Researcher: The target is a DUF3276 family protein from Actinomycetes.

Target sequence: MAAEFELGDYILVQDGKTFEIFRRMSSESIRYHVAFLGVDVKPRGDEFRVRLGARNGDDQILGGVRLSMDPEQFARFREFMALAIAARDRTDAA

Starting minibinder: HKLTWRERRELDLKYIPEMKERFEKKFPKFELNAPRMDPEKGYILQLISDEPIPQKIIEEAKKEAKKVVRGILGPGARIKVIAKKLPR

Backbone model:
């Protein structure tokens, strides 16, 4: 079951065990298996700065994308990301 | 000649399941992921396992993965294959 989240030039898609990052204006995409997906969120003033990419041990994130979101965008993002985090948690527990 | 993101996704949804079916049938201890499906920059494949796999088997699996992708996407596809174990 696929879920989508759009923010500016980016489209994020969660589908089963895969998390995909597309850009509207590029033929490129990045596909992560959820087991290797990292997400970091830092509140900064009236917005949230989000890093998505390949997780390293100790929660270090490599490559990927950096997004800025207002609180309403972040609330929708958090609901969307819950699906990817749940998929990752199931993979980690198995 | 620029594809929309939906068209890009639809192409990936056409090819990746066939790649997975052909590869995972022969190497069921690996799960195939395709981090990059880009004709210009090349293709990256990940062979993901839940357990340690002997190096000889890894090399055989990498050769098969390249064969599968070239069979579906063409013999000129530039492919890099990486084996990864799930973090546990």
């Amino acid at each position: 079951m696929a879920a989508e989240f759009e923010l500016g030039d980016y489209i994020l898609v969660q589908d089963g065990k895969t998390f995909e990052i597309f850009r509207r204006m590029s033929s490129e995409s990045i596909r992560y298996h959820v087991a290797f997906l990292g997400v970091d969120v830092k509140p900064r003033g009236d917005e949230f700065r989000v890093r998505l990419g390949a997780r390293n041990g100790d929660d270090q994130i490599l490559g990927g994308v950096r997004l800025s979101m207002d609180p309403e965008q972040f609330a929708r993002f958090r609901e969307f990301m819950a699906l990817a985090i749940a998929a990752r948690d199931r993979t980690d527990a198995a | 000649h620029k594809l929309t993101w939906r068209e890009r996704r639809e192409l990936d949804l056409k090819y990746i399941p066939e790649m997975k079916e052909r590869f995972e049938k022969k190497f069921p201890k690996f799960e195939l992921n395709a981090p990059r499906m880009d004709p210009e920059k090349g293709y990256i494949l990940q062979l993901i396992s839940d357990e340690p796999i002997p190096q000889k088997i890894i090399e055989e699996a990498k050769k098969e993965a390249k064969k599968v992708v070239r069979g579906i996407l063409g013999p000129g596809a530039r492919i890099k294959v990486i084996a990864k174990k799930l973090p546990r």

Modeller: All structures and outcomes here come from comparing computed models, not from measurements.

Researcher: Binder R6 forms a salt bridge with target E4, D12 pairs with target R31 but sits near the like-charged E20, and I16 rests against that same arginine. How does R6K/D12N/I16L alter recognition of the target?

Modeller: Predicted recognition worsens, so the starting design remains the parent sequence. N12 hydrogen-bonds to target E20, and both N12 and L16 lie against target R31, but K6 has no stable partner. Losing the salt bridges probably outweighs any relief from repulsion.

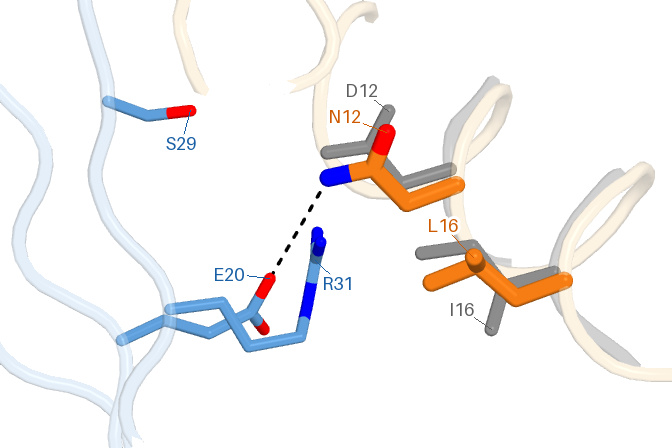
D12N/I16L near target E20, S29 and R31, with old side chains gray, new ones orange and target residues blue. These views use one predicted model apiece and draw its polar contacts as dashes; the text counts only contacts that most of the models share.

Researcher: Binder K2 grazes target M25. R9 lies over target V13 and F22 and pairs with D15 and E20, while binder E31 engages target K17 and H33. Does K2Q/R9V/E31L give a stronger binder, a weaker one or no change?

Modeller: A far weaker binder is predicted, with no reliable bound position. Valine has neither arginine's reach nor its charge, a plausible cause, though the other edits may contribute.

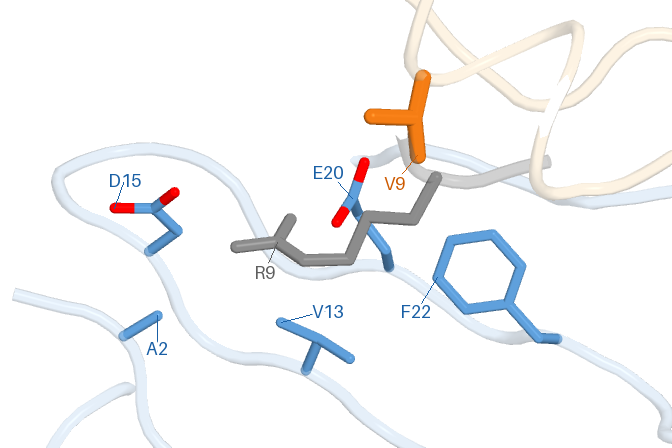
R9V overlaid on the earlier pose, near target V13, D15, E20 and F22.

Researcher: E31P/I48Y changes that first-strand glutamate along with second-strand I48, which nestles against target H33 and F36. Does it sacrifice binding strength?

Modeller: Yes, a great deal of predicted strength. The binder shifts, P31 makes no lasting contact, and Y48 only brushes target A54. Binder N33 also loses its hydrogen bond to the backbone of target R31. Proline may distort the strand, or tyrosine may be too bulky.

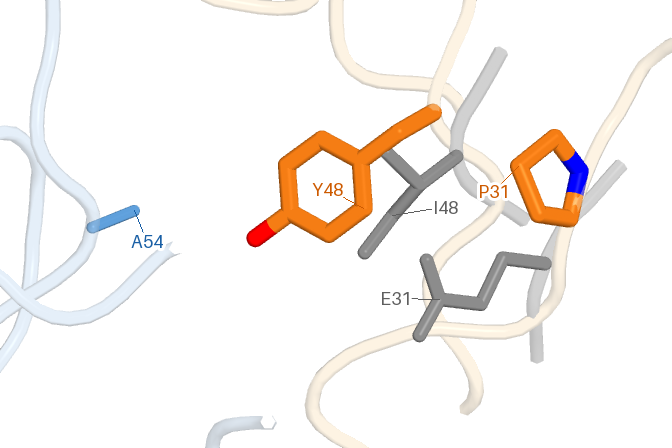
I48Y/E31P near target A54, with the old binder overlaid on the new pose.

Researcher: D12F/K56E replaces the aspartate paired with target R31 and a second-helix lysine with no regular target contact. Is this variant predicted to be the better binder?

Modeller: No, it is predicted to be far worse, and it finds no convincing placement. The likelier cause is F12, which puts a large nonpolar ring where a carboxylate complements the target's arginine.

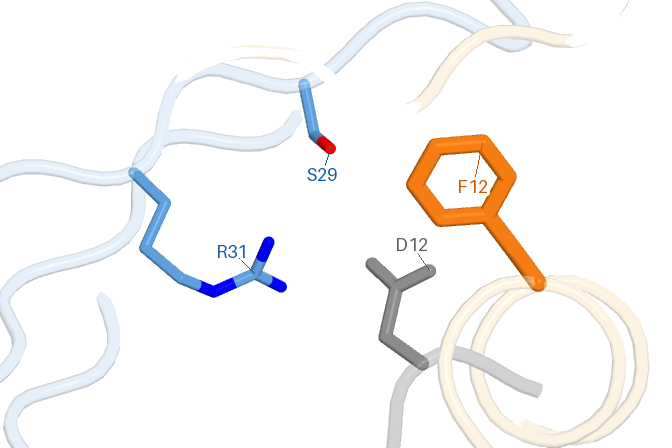
D12F overlaid on the earlier pose, near target S29 and R31.

Researcher: Neither I44 in the binder's second strand nor G71 in its second helix consistently touches the target. Is I44E/G71E tighter or looser than the parent sequence?

Modeller: Tighter, by prediction, and both edits are carried forward. Neither glutamate engages the target. Binder R8 gains contacts with target S27 and S29, and D12 hydrogen-bonds to the latter, while other links disappear, including binder K41's salt bridge to target E28. The contacts do not clearly explain the gain.

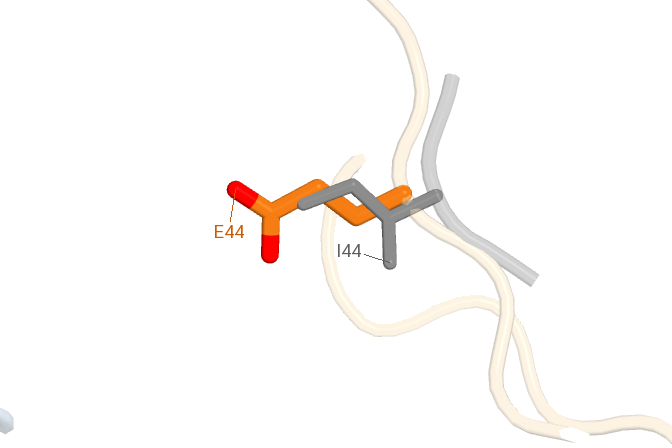
I44E, with no target residue near enough to draw.

Researcher: Binder P35 shares a backbone hydrogen bond with target R31, whereas I57 and K80 have no stable target partners. Is binding worse or better with P35K/I57E/K80E?

Modeller: Modelled binding is better, and this becomes the parent sequence. K35 keeps the backbone bond and settles against target I30 and Y32. Binder R36 now meets target E28 and I30, and binder N33 regains its bond to target R31. Removing proline may let the strands pair more comfortably, although the other edits could share the credit.

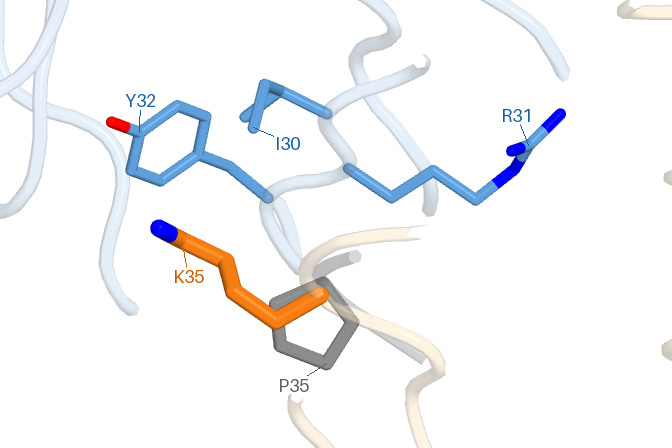
P35K beside target I30, R31 and Y32.

Researcher: Binder K2 only skims target M25, and P17 and R78 make no sustained contact. What does K2M/P17A/R78K do to recognition?

Modeller: Predicted recognition improves, and all three edits join the parent sequence. M2 rests against target M25, and binder D38 gains a hydrogen bond to target S27, though binder R8 loses some packing. A nonpolar side chain plausibly suits the target's methionine better than lysine does, but its effect is not isolated.

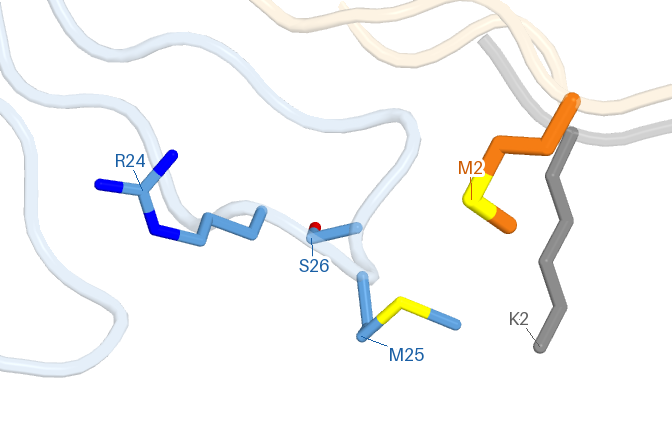
K2M beside target R24, M25 and S26.

Researcher: Binder R6 and E31 form salt bridges with target E4 and K17 respectively, and R88 hydrogen-bonds to the backbone of target A94. Would you class R6Q/E31F/R88W as stronger, weaker or unchanged?

Modeller: Far weaker in the prediction. F31 lies against target K17 and H33, and W88 against target A35, T91 and D92, but Q6 disengages and binder M2 and W5 lose some contacts. The added aromatic surface apparently cannot make up for the lost charge pairs and packing.

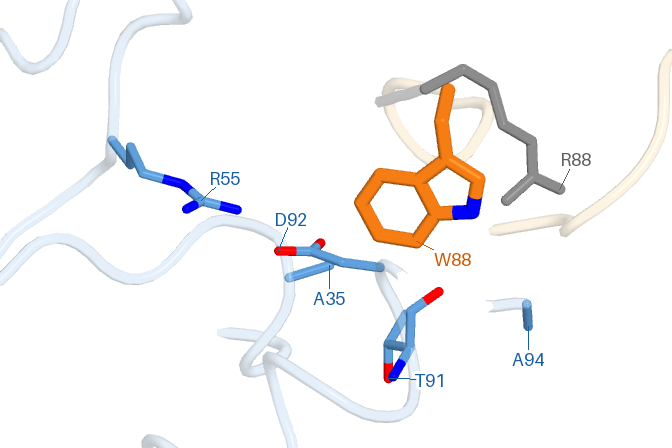
R88W near target A35, T91, D92 and A94.

Researcher: Binder E31 pairs with target K17, K35 leans on target I30 and Y32, and K84 touches target F36. Does E31Q/K35R/K84H cost binding strength?

Modeller: No, predicted strength is about the same, and the parent sequence stays. R35 keeps the backbone bond and touches target Y32, while H84 still meets target F36, now joined by binder Q46. Q31 merely grazes target H33, suggesting that the salt bridge there is dispensable in this setting.

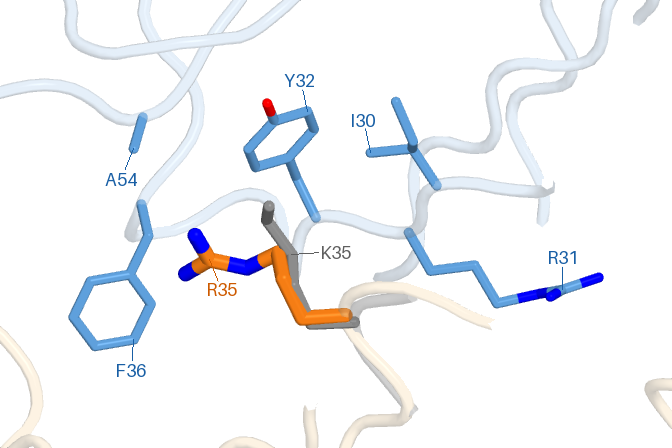
K35R near target I30, R31 and Y32.

Researcher: D12E/K35V lengthens the acid that engages target S29 and R31 and replaces the lysine lying on target I30 and Y32. Is it expected to bind better?

Modeller: No, it is predicted to be comparable and is not kept. E12 preserves the hydrogen bond and salt bridge, and V35 retains the backbone bond and contact with target Y32. Position 35 therefore seems not to need a positive charge.

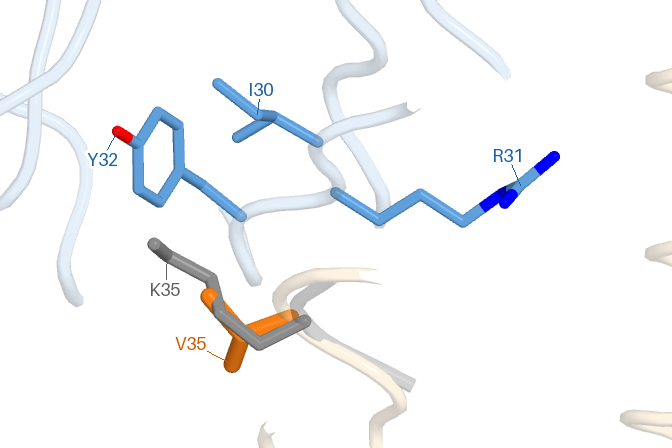
K35V beside target I30, R31 and Y32.

Researcher: Binder K35 and M37 bond backbone to backbone with target R31 and S29 respectively. Relative to the parent sequence, is K35E/M37L tighter or looser?

Modeller: Looser, as modelled. E35 keeps its backbone bond and touches target Y32, but L37 loses its bond and only skims target residues S27 to S29 and R31. Poorer strand pairing may be responsible, or the acid at binder position 35 may be unfavorable.

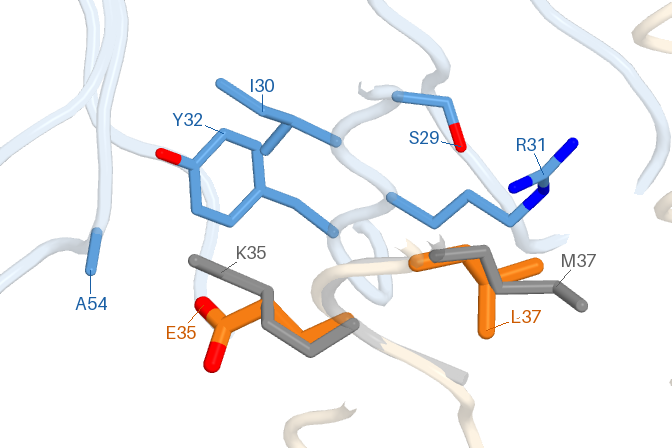
K35E/M37L near target S29, I30, R31 and Y32.

Researcher: Binder D12 pairs with target R31, K35 covers target I30 and Y32, and D38 hydrogen-bonds to target S27 beside the like-charged E28. Does D12Q/K35D/D38S make binding worse or better?

Modeller: Worse, according to the prediction. Q12 hydrogen-bonds to target S27, S29 and R31, D35 keeps only its backbone bond, and S38 touches target E28. The new hydrogen bonds probably fail to repay the lost salt bridge and strand packing.

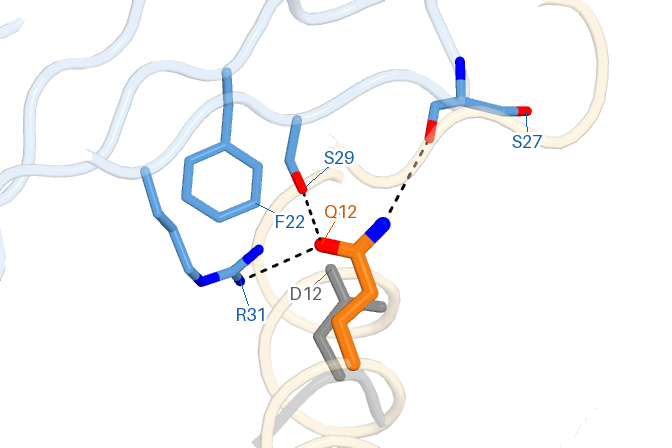
D12Q near target F22, S27, S29 and R31.

Researcher: Binder W5 sits against target E4, I11, V13 and F22, and M37 bonds to the backbone of target S29. How does W5R/M37D change recognition?

Modeller: Predicted recognition worsens sharply, leaving no dependable bound arrangement. Arginine brings a charge to a largely nonpolar patch that likely suits tryptophan's broad ring, and aspartate, a poor strand former, may add to the damage.

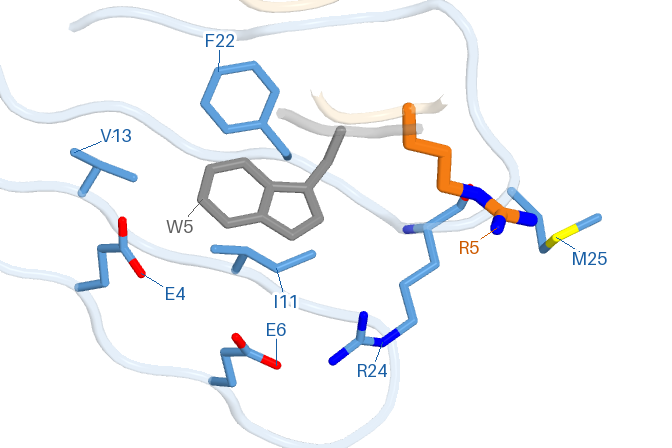
W5R overlaid on the earlier pose, near target E4, I11, V13 and F22.

Researcher: K35E/M37F changes the binder residues paired with the backbone of target R31 and S29. Stronger binder, weaker binder or no change?

Modeller: A weaker binder is predicted. Both backbone bonds survive and E35 touches target Y32, but neither E35 nor binder R36 retains contact with target I30. The comparable R35 and V35 designs lose that packing too, so the acid is the likelier suspect, with F37 not ruled out.

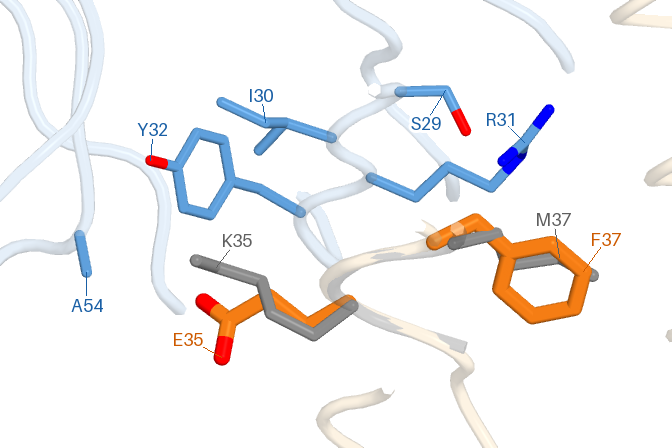
K35E/M37F near target S29, I30, R31 and Y32.

Researcher: Binder R9 bridges target D15 and E20, I48 meets target H33 and F36, and L86 also rests on that phenylalanine. Does R9K/I48L/L86Y give up binding strength?

Modeller: Yes, predicted strength falls steeply. Yet K9 and L48 keep the same partners, and Y86 touches target H33, A35 and F36. Binder D12, R36 and R88 lose some interactions, but the contacts do not readily explain so large a drop.

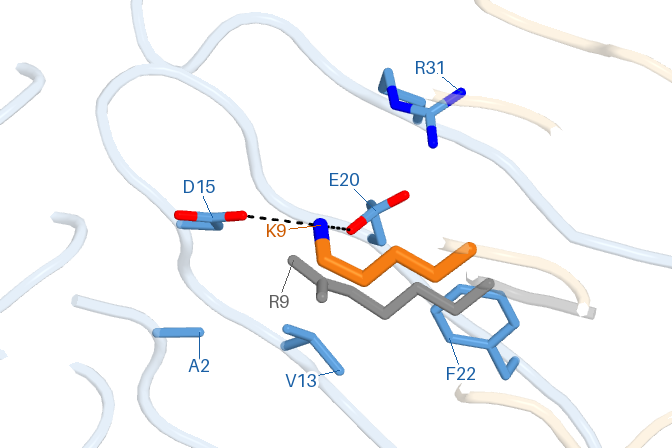
R9K near target V13, D15, E20 and F22.

Researcher: Binder W5 covers the patch around target I11 and F22, N33 bonds to the backbone of target R31, and P39 touches target S27. Is W5M/N33E/P39L predicted to be the better binder?

Modeller: No, it is predicted to be much worse, with no trustworthy docking position. Methionine may be too slender to replace the ring, though the strand and loop edits could also disrupt the fit.

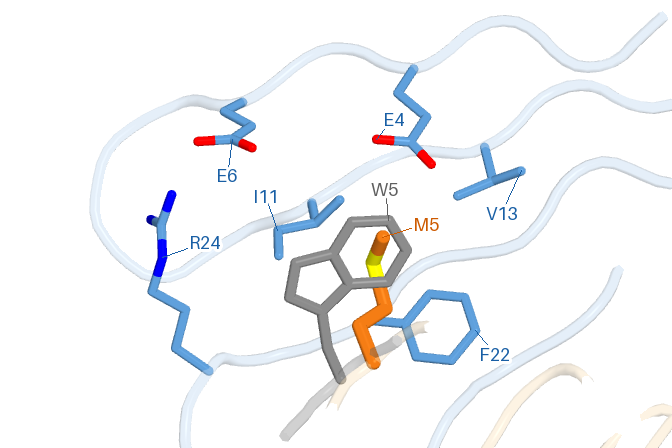
W5M near target E4, I11, V13 and F22.

Researcher: Binder L13 and E40 lightly touch target R31 and S27 respectively, and M37 pairs with the backbone of target S29. Is L13F/M37Q/E40L tighter or looser than the parent sequence?

Modeller: Far looser, as computed. F13 lies against target R31, but Q37 loses the backbone bond and L40 has no lasting contact. Binder R9 also loses its salt bridge to target D15, and D12 its bond to target S29, suggesting that both helix and strand are unsettled.

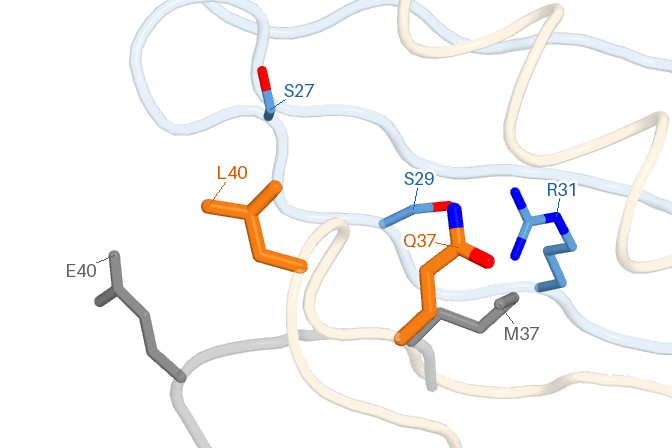
M37Q/E40L near target S27, S29 and R31.

Researcher: Which design is best overall?

Modeller: The one carrying K2M/P17A/P35K/I44E/I57E/G71E/R78K/K80E. It is predicted to bind far better than the start, with a confidently modelled interface.

Its sequence: HMLTWRERRELDLKYIAEMKERFEKKFPKFELNAKRMDPEKGYELQLISDEPIPQKEIEEAKKEAKKVVREILGPGAKIEVIAKKLPR

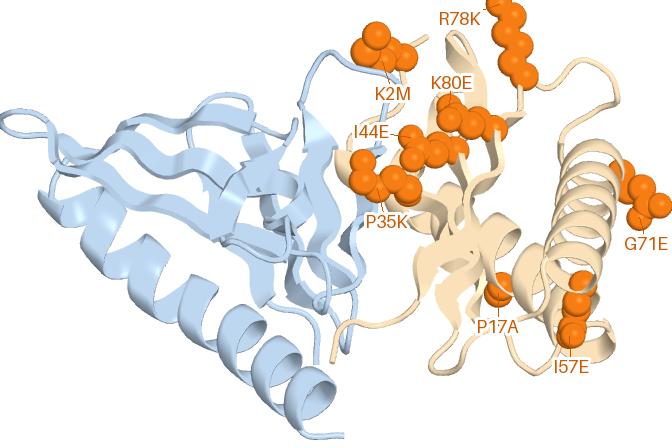
The final complex, with the target pale blue, the binder pale orange and side chains that differ from the start as orange spheres.

Researcher: What does this target want from a binder?

Modeller: The edits come in groups, so individual roles are inferences. On the binder's first helix, the predictions favor tryptophan at 5 over target I11, V13 and F22, arginine at 6 for target E4, arginine at 9 for target D15 and E20, and either acid at 12 for target R31. Just before the helix, methionine at 2 appears to suit target M25.

They also favor a strand whose backbone pairs with target R31 and S29, with lysine, arginine or valine at binder position 35 and methionine at 37. Binder I48 and L86 supply nonpolar contact with target F36, and binder position 31 accepts glutamate or glutamine.

Designs fare worse in the predictions when they replace binder W5 or R9, neutralize position 12, put an acid at 35, or place proline or a hydrophobic residue at 31. Extra aromatic contacts at binder positions 13, 86 and 88 do not rescue the designs that carry them.